# Nanobody swaps against a YlxR domain-containing protein

The target is a YlxR domain-containing protein from Meiothermus.

Target sequence: MPGKHIPIRQCVACRTRRPKRELLRIVLGEAGPVIDPTGRRPGRGAYVCPDNPECWSEKKLRRFAGAKATELSQALRTLLEGLLPRPS

Starting nanobody, numbered sequentially along the chain: QVQLVESGGGLVQPGGSLRLSCAASGSISDFNAMGWYRQAPGKQRELVAHINMFGIIKYADSVKGRFTISRDNAKNTVYLQMNSLKPEDTAVYYCNERGIRVRNGGRIPIEIYDSWGQGTQVTVSS

Backbone model:
Amino acid sequence: MPGKHIPIRQCVACRTRRPKRELLRIVLGEAGPVIDPTGRRPGRGAYVCPDNPECWSEKKLRRFAGAKATELSQALRTLLEGLLPRPS
Amino acid sequence: QVQLVESGGGLVQPGGSLRLSCAASGSISDFNAMGWYRQAPGKQRELVAHINMFGIIKYADSVKGRFTISRDNAKNTVYLQMNSLKPEDTAVYYCNERGIRVRNGGRIPIEIYDSWGQGTQVTVSS
Repeated sequence: MPGKHIPIRQCVACRTRRPKRELLRIVLGEAGPVIDPTGRRPGRGAYVCPDNPECWSEKKLRRFAGAKATELSQALRTLLEGLLPRPS
Repeated sequence: QVQLVESGGGLVQPGGSLRLSCAASGSISDFNAMGWYRQAPGKQRELVAHINMFGIIKYADSVKGRFTISRDNAKNTVYLQMNSLKPEDTAVYYCNERGIRVRNGGRIPIEIYDSWGQGTQVTVSS
């Protein structure tokens, strides 16, 4: 079926292969990593599991982000934990 | 500014079903989650079900297996299918939309906004 392929990508942290739509896209920009939830930012993308906090750790992100891994880890944690429900 | 319009509440007998809907409109962030909370008289508001933009779902233990949250991104609408209803499910059900505003390419600062619906009454009684 032409044009009906489900793209698969590998999480840069845990290396699990998942459909692209289930992963959060990250682009390394000039000032460091940028979280790209819509997938529209230009540039080479990498992907991370949005449902596994182990994948947001500085240590697991170091291969991808190098010196910027701390910054990326903090941004992912702030964003993805901010989307969790909170008691009112 | 996000506006939430809830519907689908009502009176139902134990064992019955209801489907709640919540349509969001306005300035909806690319980084968002939606969910349902409930509050019975004399009790604190509690989470019922929550779904984020990635489809990641969380349920309260008391509703697992009976309630199903789903999301139609094209309509910015979240649904709560409530099956096997019990008198303990009687409450006002509130829709919530949580948005996260990001600056400088999603790096700093992050502002978290909550929007709430007016509530819809669900009553489970013989």

All structures and effects are computed predictions, and none has been confirmed by experiment.

## Trial 1

The binder receives F31->Y / N52->H / M53->E / I56->G. In CDR1, F31 rests on target I35, P37 and L79. In CDR2, N52 grazes target L83, M53 meets P37, and I56 covers P50 and D51.

The modelled interaction gets much weaker. Y31 trades target I35 for L24 and H52 settles against L83, but E53 and G56 make no lasting contact. Removing the isoleucine side chain plausibly costs useful packing.

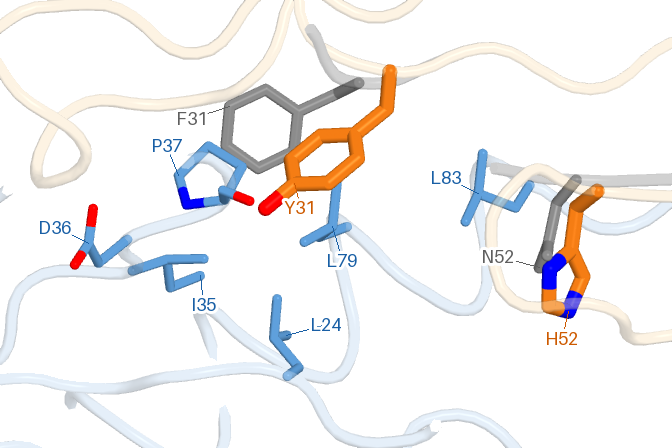
F31->Y and N52->H near target L24, I35, P37, L79 and L83, with old side chains gray, new ones orange and target residues blue. These views use one predicted model apiece and draw its polar contacts as dashes; only those that persist from model to model count as bonds in the text.

## Trial 2

The swaps are H50->L / I56->L / I112->L. Binder H50 hydrogen-bonds to the target's L83 backbone and lies against L84 and P85. I56 covers target P50 and D51, while I112 brushes G82.

A far weaker modelled interaction results, with no reliable binding geometry. Leucine cannot supply histidine's hydrogen bond, but the cause remains unresolved.

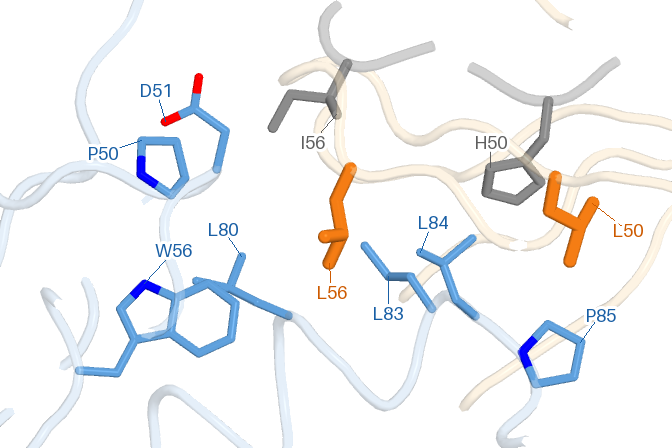
H50->L and I56->L near target P50, D51, L83, L84 and P85.

## Trial 3

This trial combines F31->R / I56->V / R98->Y / I100->V. Binder F31 and I56 hold their starting contacts. In CDR3, R98 hydrogen-bonds to the target's L84 backbone beside the like-charged R86, and I100 contacts L79, G82 and L83.

The modelled interaction weakens sharply, and the binder's placement becomes uncertain. Charged arginine probably suits the nonpolar patch under position 31 poorly.

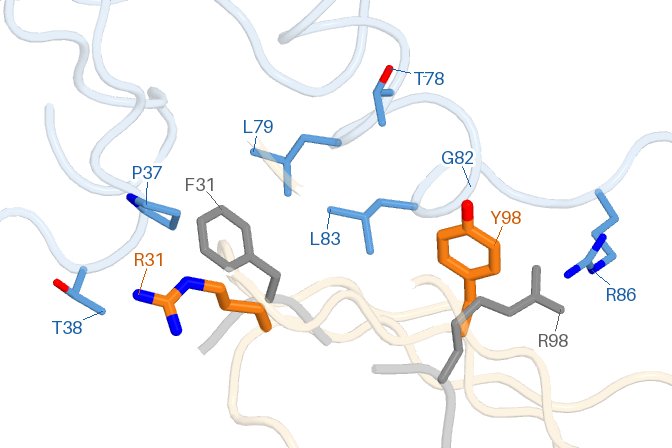
F31->R and R98->Y near target P37, L79, G82, L83 and R86.

## Trial 4

Next comes F31->Y / M53->D / K58->H / I100->V. Binder F31 sits on target I35, P37 and L79, M53 on P37, K58 on P85, and I100 on L79, G82 and L83.

The modelled interaction gets stronger, making this the running best. Y31 adds target L24 and L83, H58 keeps P85, V100 releases G82, and D53 has no stable contact. Binder F54 gains target L83 and V102 gains I35. Broader nonpolar packing may outweigh the hydrogen bonds lost by binder H50 and R98, although no swap is tested alone.

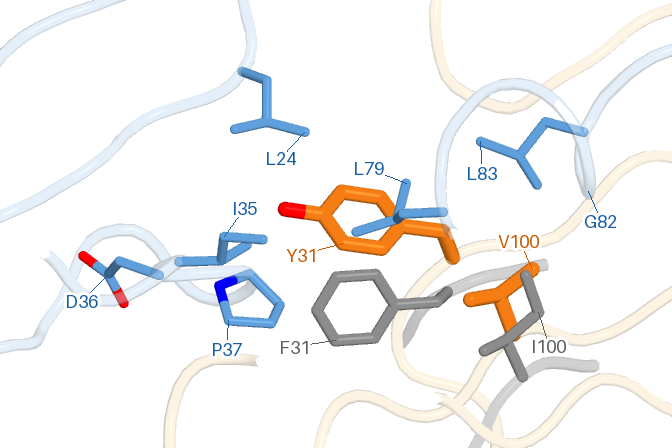
F31->Y and I100->V near target L24, I35, P37, L79 and L83.

## Trial 5

The binder takes A33->F / G106->H / R107->K. A33 contacts target L83, and G106 skims A75. R107 forms a salt bridge with target E71 and hydrogen-bonds to the backbone from A31 to P33.

No dependable pose emerges, and the modelled interaction is much weaker. Phenylalanine may crowd target L83, and lysine offers fewer hydrogen-bond donors than arginine.

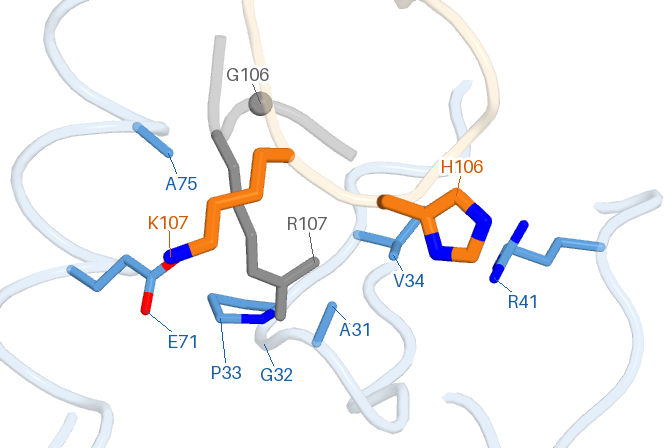
R107->K and G106->H near target A31, G32, P33, E71 and A75.

## Trial 6

The swaps are N32->S / N104->Q. Binder N32 grazes target L83, while N104 has no lasting contact.

The modelled interaction is essentially unchanged, and neither swap is kept. Both new residues remain peripheral, which may explain why. Binder R107 loses its hydrogen bond to target G32 and approaches the like-charged K68.

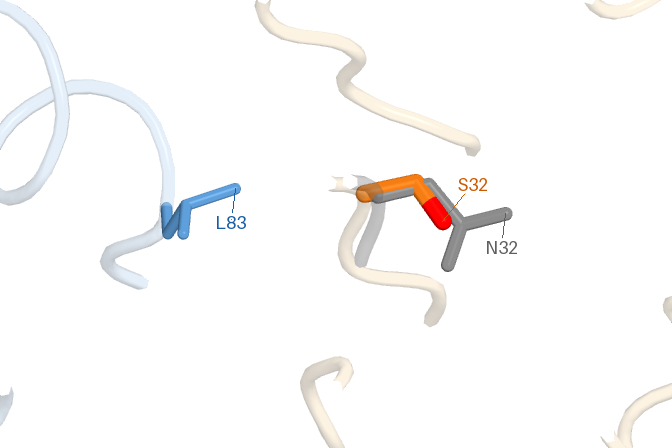
N32->S beside target L83.

## Trial 7

This variant carries Y31->T / H58->M / R98->Y / V100->I. Binder Y31 spans target L24, I35, P37, L79 and L83. H58 meets target P85, R98 meets G82, and V100 meets L79 and L83.

The modelled interaction gets far weaker, leaving no trustworthy pose. Threonine is probably too small to replace the ring, though R98->Y, shared with trial 3, could also contribute.

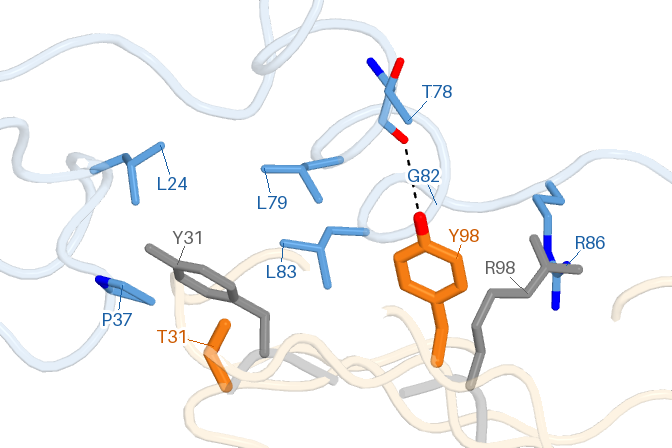
Y31->T and R98->Y near target L24, P37, L79, G82 and L83.

## Trial 8

The swaps are S29->A in CDR1 and G99->S / N104->Q in CDR3. None of these binder residues consistently touches the target.

A stronger modelled interaction makes this the running best. A29 and S99 stay out of contact, and Q104 brushes target V34. Binder N52 gains a hydrogen bond to the target's L83 backbone and F54 reaches L80, while R107 loses its bonds to A31 and G32. Since N104->Q brought no gain in trial 6, the other swaps may help by reshaping the loops.

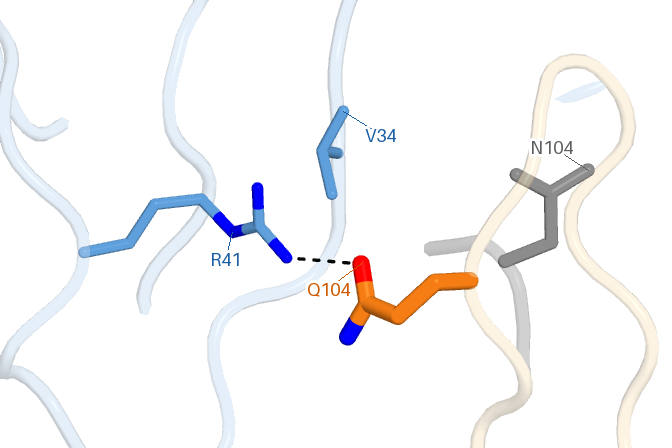
N104->Q near target V34 and R41.

## Trial 9

The binder receives N32->S / P109->R. N32 lightly touches target L83, and P109, in CDR3, has no steady partner.

The modelled interaction strengthens, and both swaps join the running best. S32 still grazes target L83, and R109 makes no lasting contact. Binder Q104 now rests on target I35, and the I108 backbone hydrogen-bonds to E71, while V100 leaves L79. Removing proline's constraint may let CDR3 settle more closely, given that N32->S showed no benefit in trial 6.

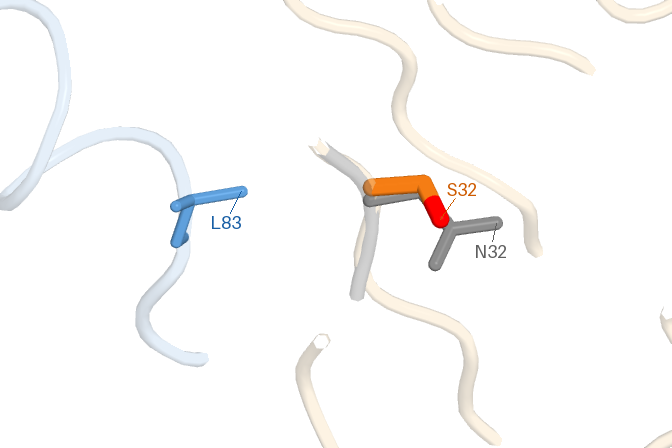
N32->S next to target L83.

## Trial 10

This trial makes Y31->N / F54->M / I112->L. Binder Y31 spans its nonpolar patch, F54 contacts target L23, L24, P50, L80 and L83, and I112 skims T78 and G82.

The modelled interaction becomes much weaker. N31 retains only target P37 and L83, M54 only P50, and L112 touches as lightly as before. Losing the rings likely uncovers too much hydrophobic surface.

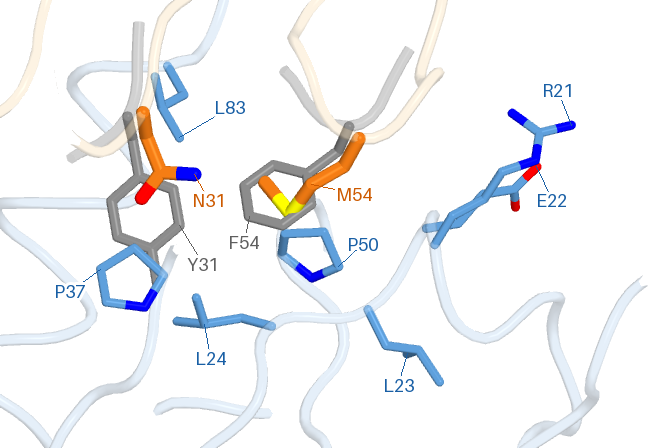
F54->M and Y31->N near target L23, L24, P37, P50 and L83.

## Trial 11

The swaps are Q104->V / D114->W, both in CDR3. Q104 lies against target V34 and I35, hydrogen-bonding to the latter's backbone. D114 forms a salt bridge with target R86.

Here the modelled interaction gets weaker. V104 merely brushes target V34, and W114 only skims R86. Neither side chain can reproduce its predecessor's polar link, which probably explains the decline.

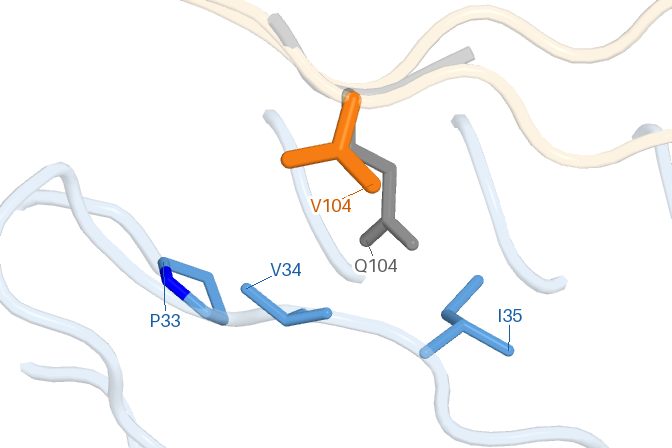
Q104->V near target P33, V34 and I35.

## Trial 12

The binder takes Y31->R / F54->Y / I110->L. Y31 and F54 cover their leucine-rich patches, and I110 rests on helical target residues A75, T78 and L79.

The outcome is a far weaker modelled interaction. R31 hydrogen-bonds to the target's P37 backbone but gives up L24, I35 and L79. Y54 trades target L23 and L80 for E22, and L110 loses A75. The new hydrogen bond apparently cannot repay the lost packing.

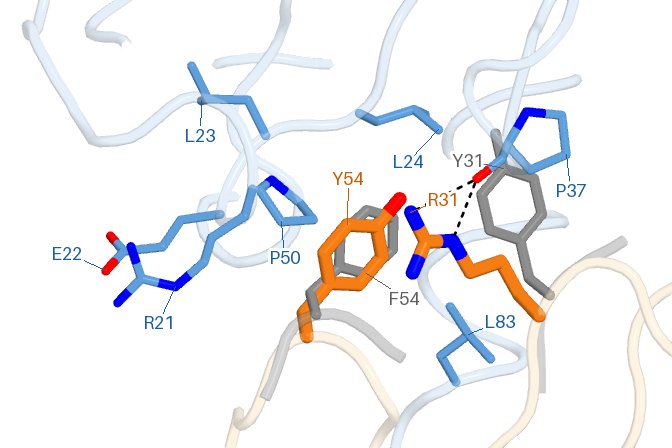
F54->Y and Y31->R near target E22, L23, L24, P37 and P50.

## Trial 13

This variant carries A33->Q / R98->E / V100->A / D114->K. Binder A33 and V100 contact target L83. R98 hydrogen-bonds to the target's G82 backbone and lies against R86, which pairs with binder D114.

The modelled interaction weakens greatly. Q33 hydrogen-bonds to the target's L83 backbone and E98 rests on L83, but A100 only grazes L79 and K114 loses contact. Glutamate forms no replacement bridge to target R86, so the lost polar links and reduced packing likely both matter.

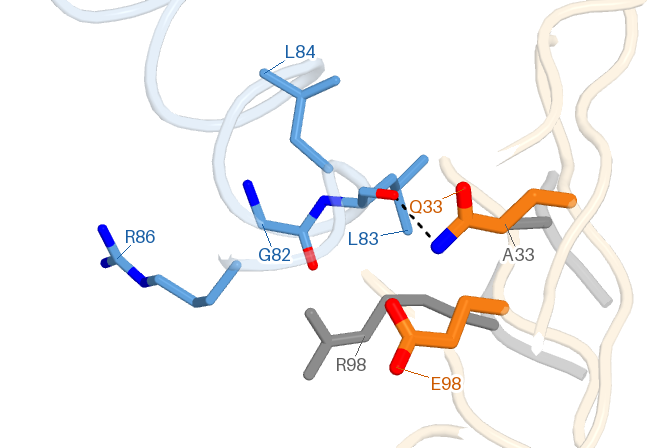
R98->E and A33->Q near target G82, L83, L84 and R86.

## Trial 14

The swaps are G106->D / I110->Y. Binder G106 skims target E71, and I110 contacts A75, T78 and L79.

The modelled interaction gets weaker. Y110 adds target I35 and a hydrogen bond to the A75 backbone, while D106 makes no lasting contact. Binder F54 and V100 leave target L83, and I108 loses its bond to E71. Tyrosine's bulk or repulsion between aspartate and target E71 may displace the loop.

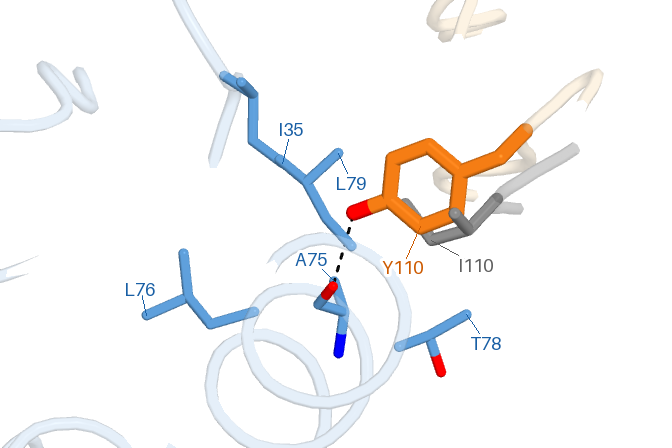
I110->Y near target I35, A75, T78 and L79.

## Trial 15

This trial combines D30->N / Y31->R / A33->F / F54->S. Binder D30 meets target P37 and A33 meets L83, while Y31 and F54 both reach L24 and L83.

The modelled interaction is much weaker, with no credible placement. Removing both rings probably undermines the hydrophobic core of the interface.

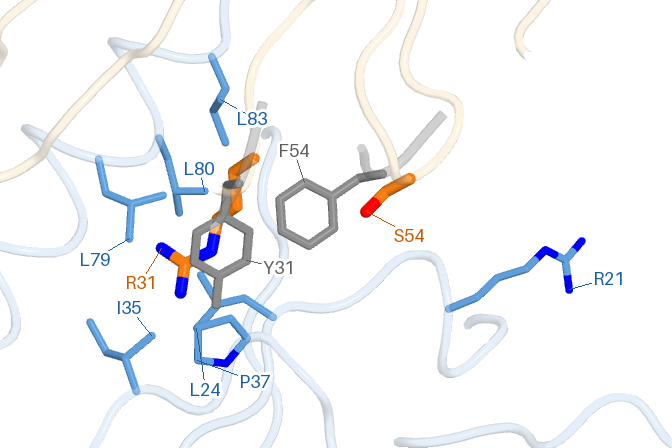
Y31->R and F54->S, laid onto the earlier design's pose, near target L24, I35, P37, L80 and L83.

## Trial 16

The swaps are I28->D / M34->R / N52->H / V100->I. Binder I28 and M34, in CDR1, lack steady contacts. N52 hydrogen-bonds to the target's L83 backbone, and V100 contacts L83.

The modelled interaction stays about level, so the running best stands. D28 and R34 remain out of contact, H52 rests on target L83, and I100 adds L79 and G82. Binder H50 takes over the hydrogen bond while F54 leaves target L80, so gains and losses may cancel.

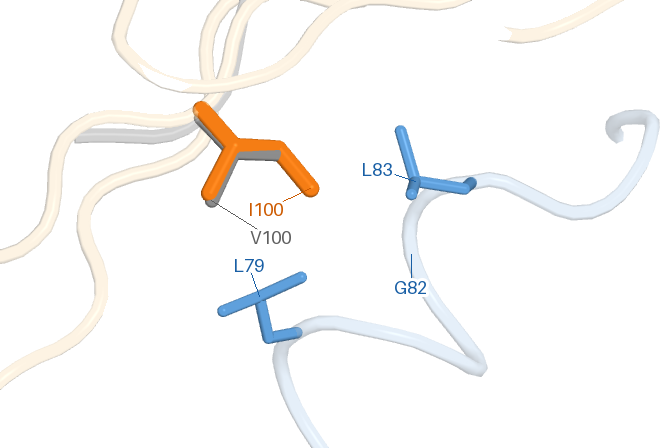
V100->I near target L79, G82 and L83.

## What the predictions favor

The best design comes from trial 9 and includes the swaps of trials 4 and 8. Its modelled interaction is much stronger than the starting nanobody's, with a confidently predicted interface.

Final sequence: QVQLVESGGGLVQPGGSLRLSCAASGSIADYSAMGWYRQAPGKQRELVAHINDFGIIHYADSVKGRFTISRDNAKNTVYLQMNSLKPEDTAVYYCNERSVRVRQGGRIRIEIYDSWGQGTQVTVSS

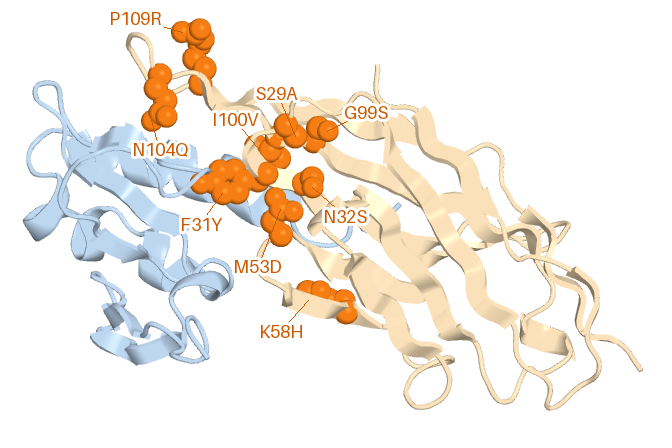
The final complex, with the target pale blue, the binder pale orange and side chains differing from the start as orange spheres.

Because swaps come in groups, preferences at single positions are inferences. The predictions favor aromatic binder residues, Y31 and F54, over the hydrophobic target surface around L24, I35, P37, L79, L80 and L83. Around them, they favor small A33, valine or isoleucine at 100, I56 against target P50, and I110 along the target helix.

Polar binder residues secure the edges. N52 or H50 bonds to the backbone of target L83, R98 to that of G82, and Q104 to that of I35, while acidic D114 pairs with target R86. Binder positions without direct contact, such as 99 and 109, may help through loop shape.

The predictions disfavor designs that put small or charged residues at binder position 31, replace F54, I56 or R98, add bulk at 33, or give up the salt bridge at 114.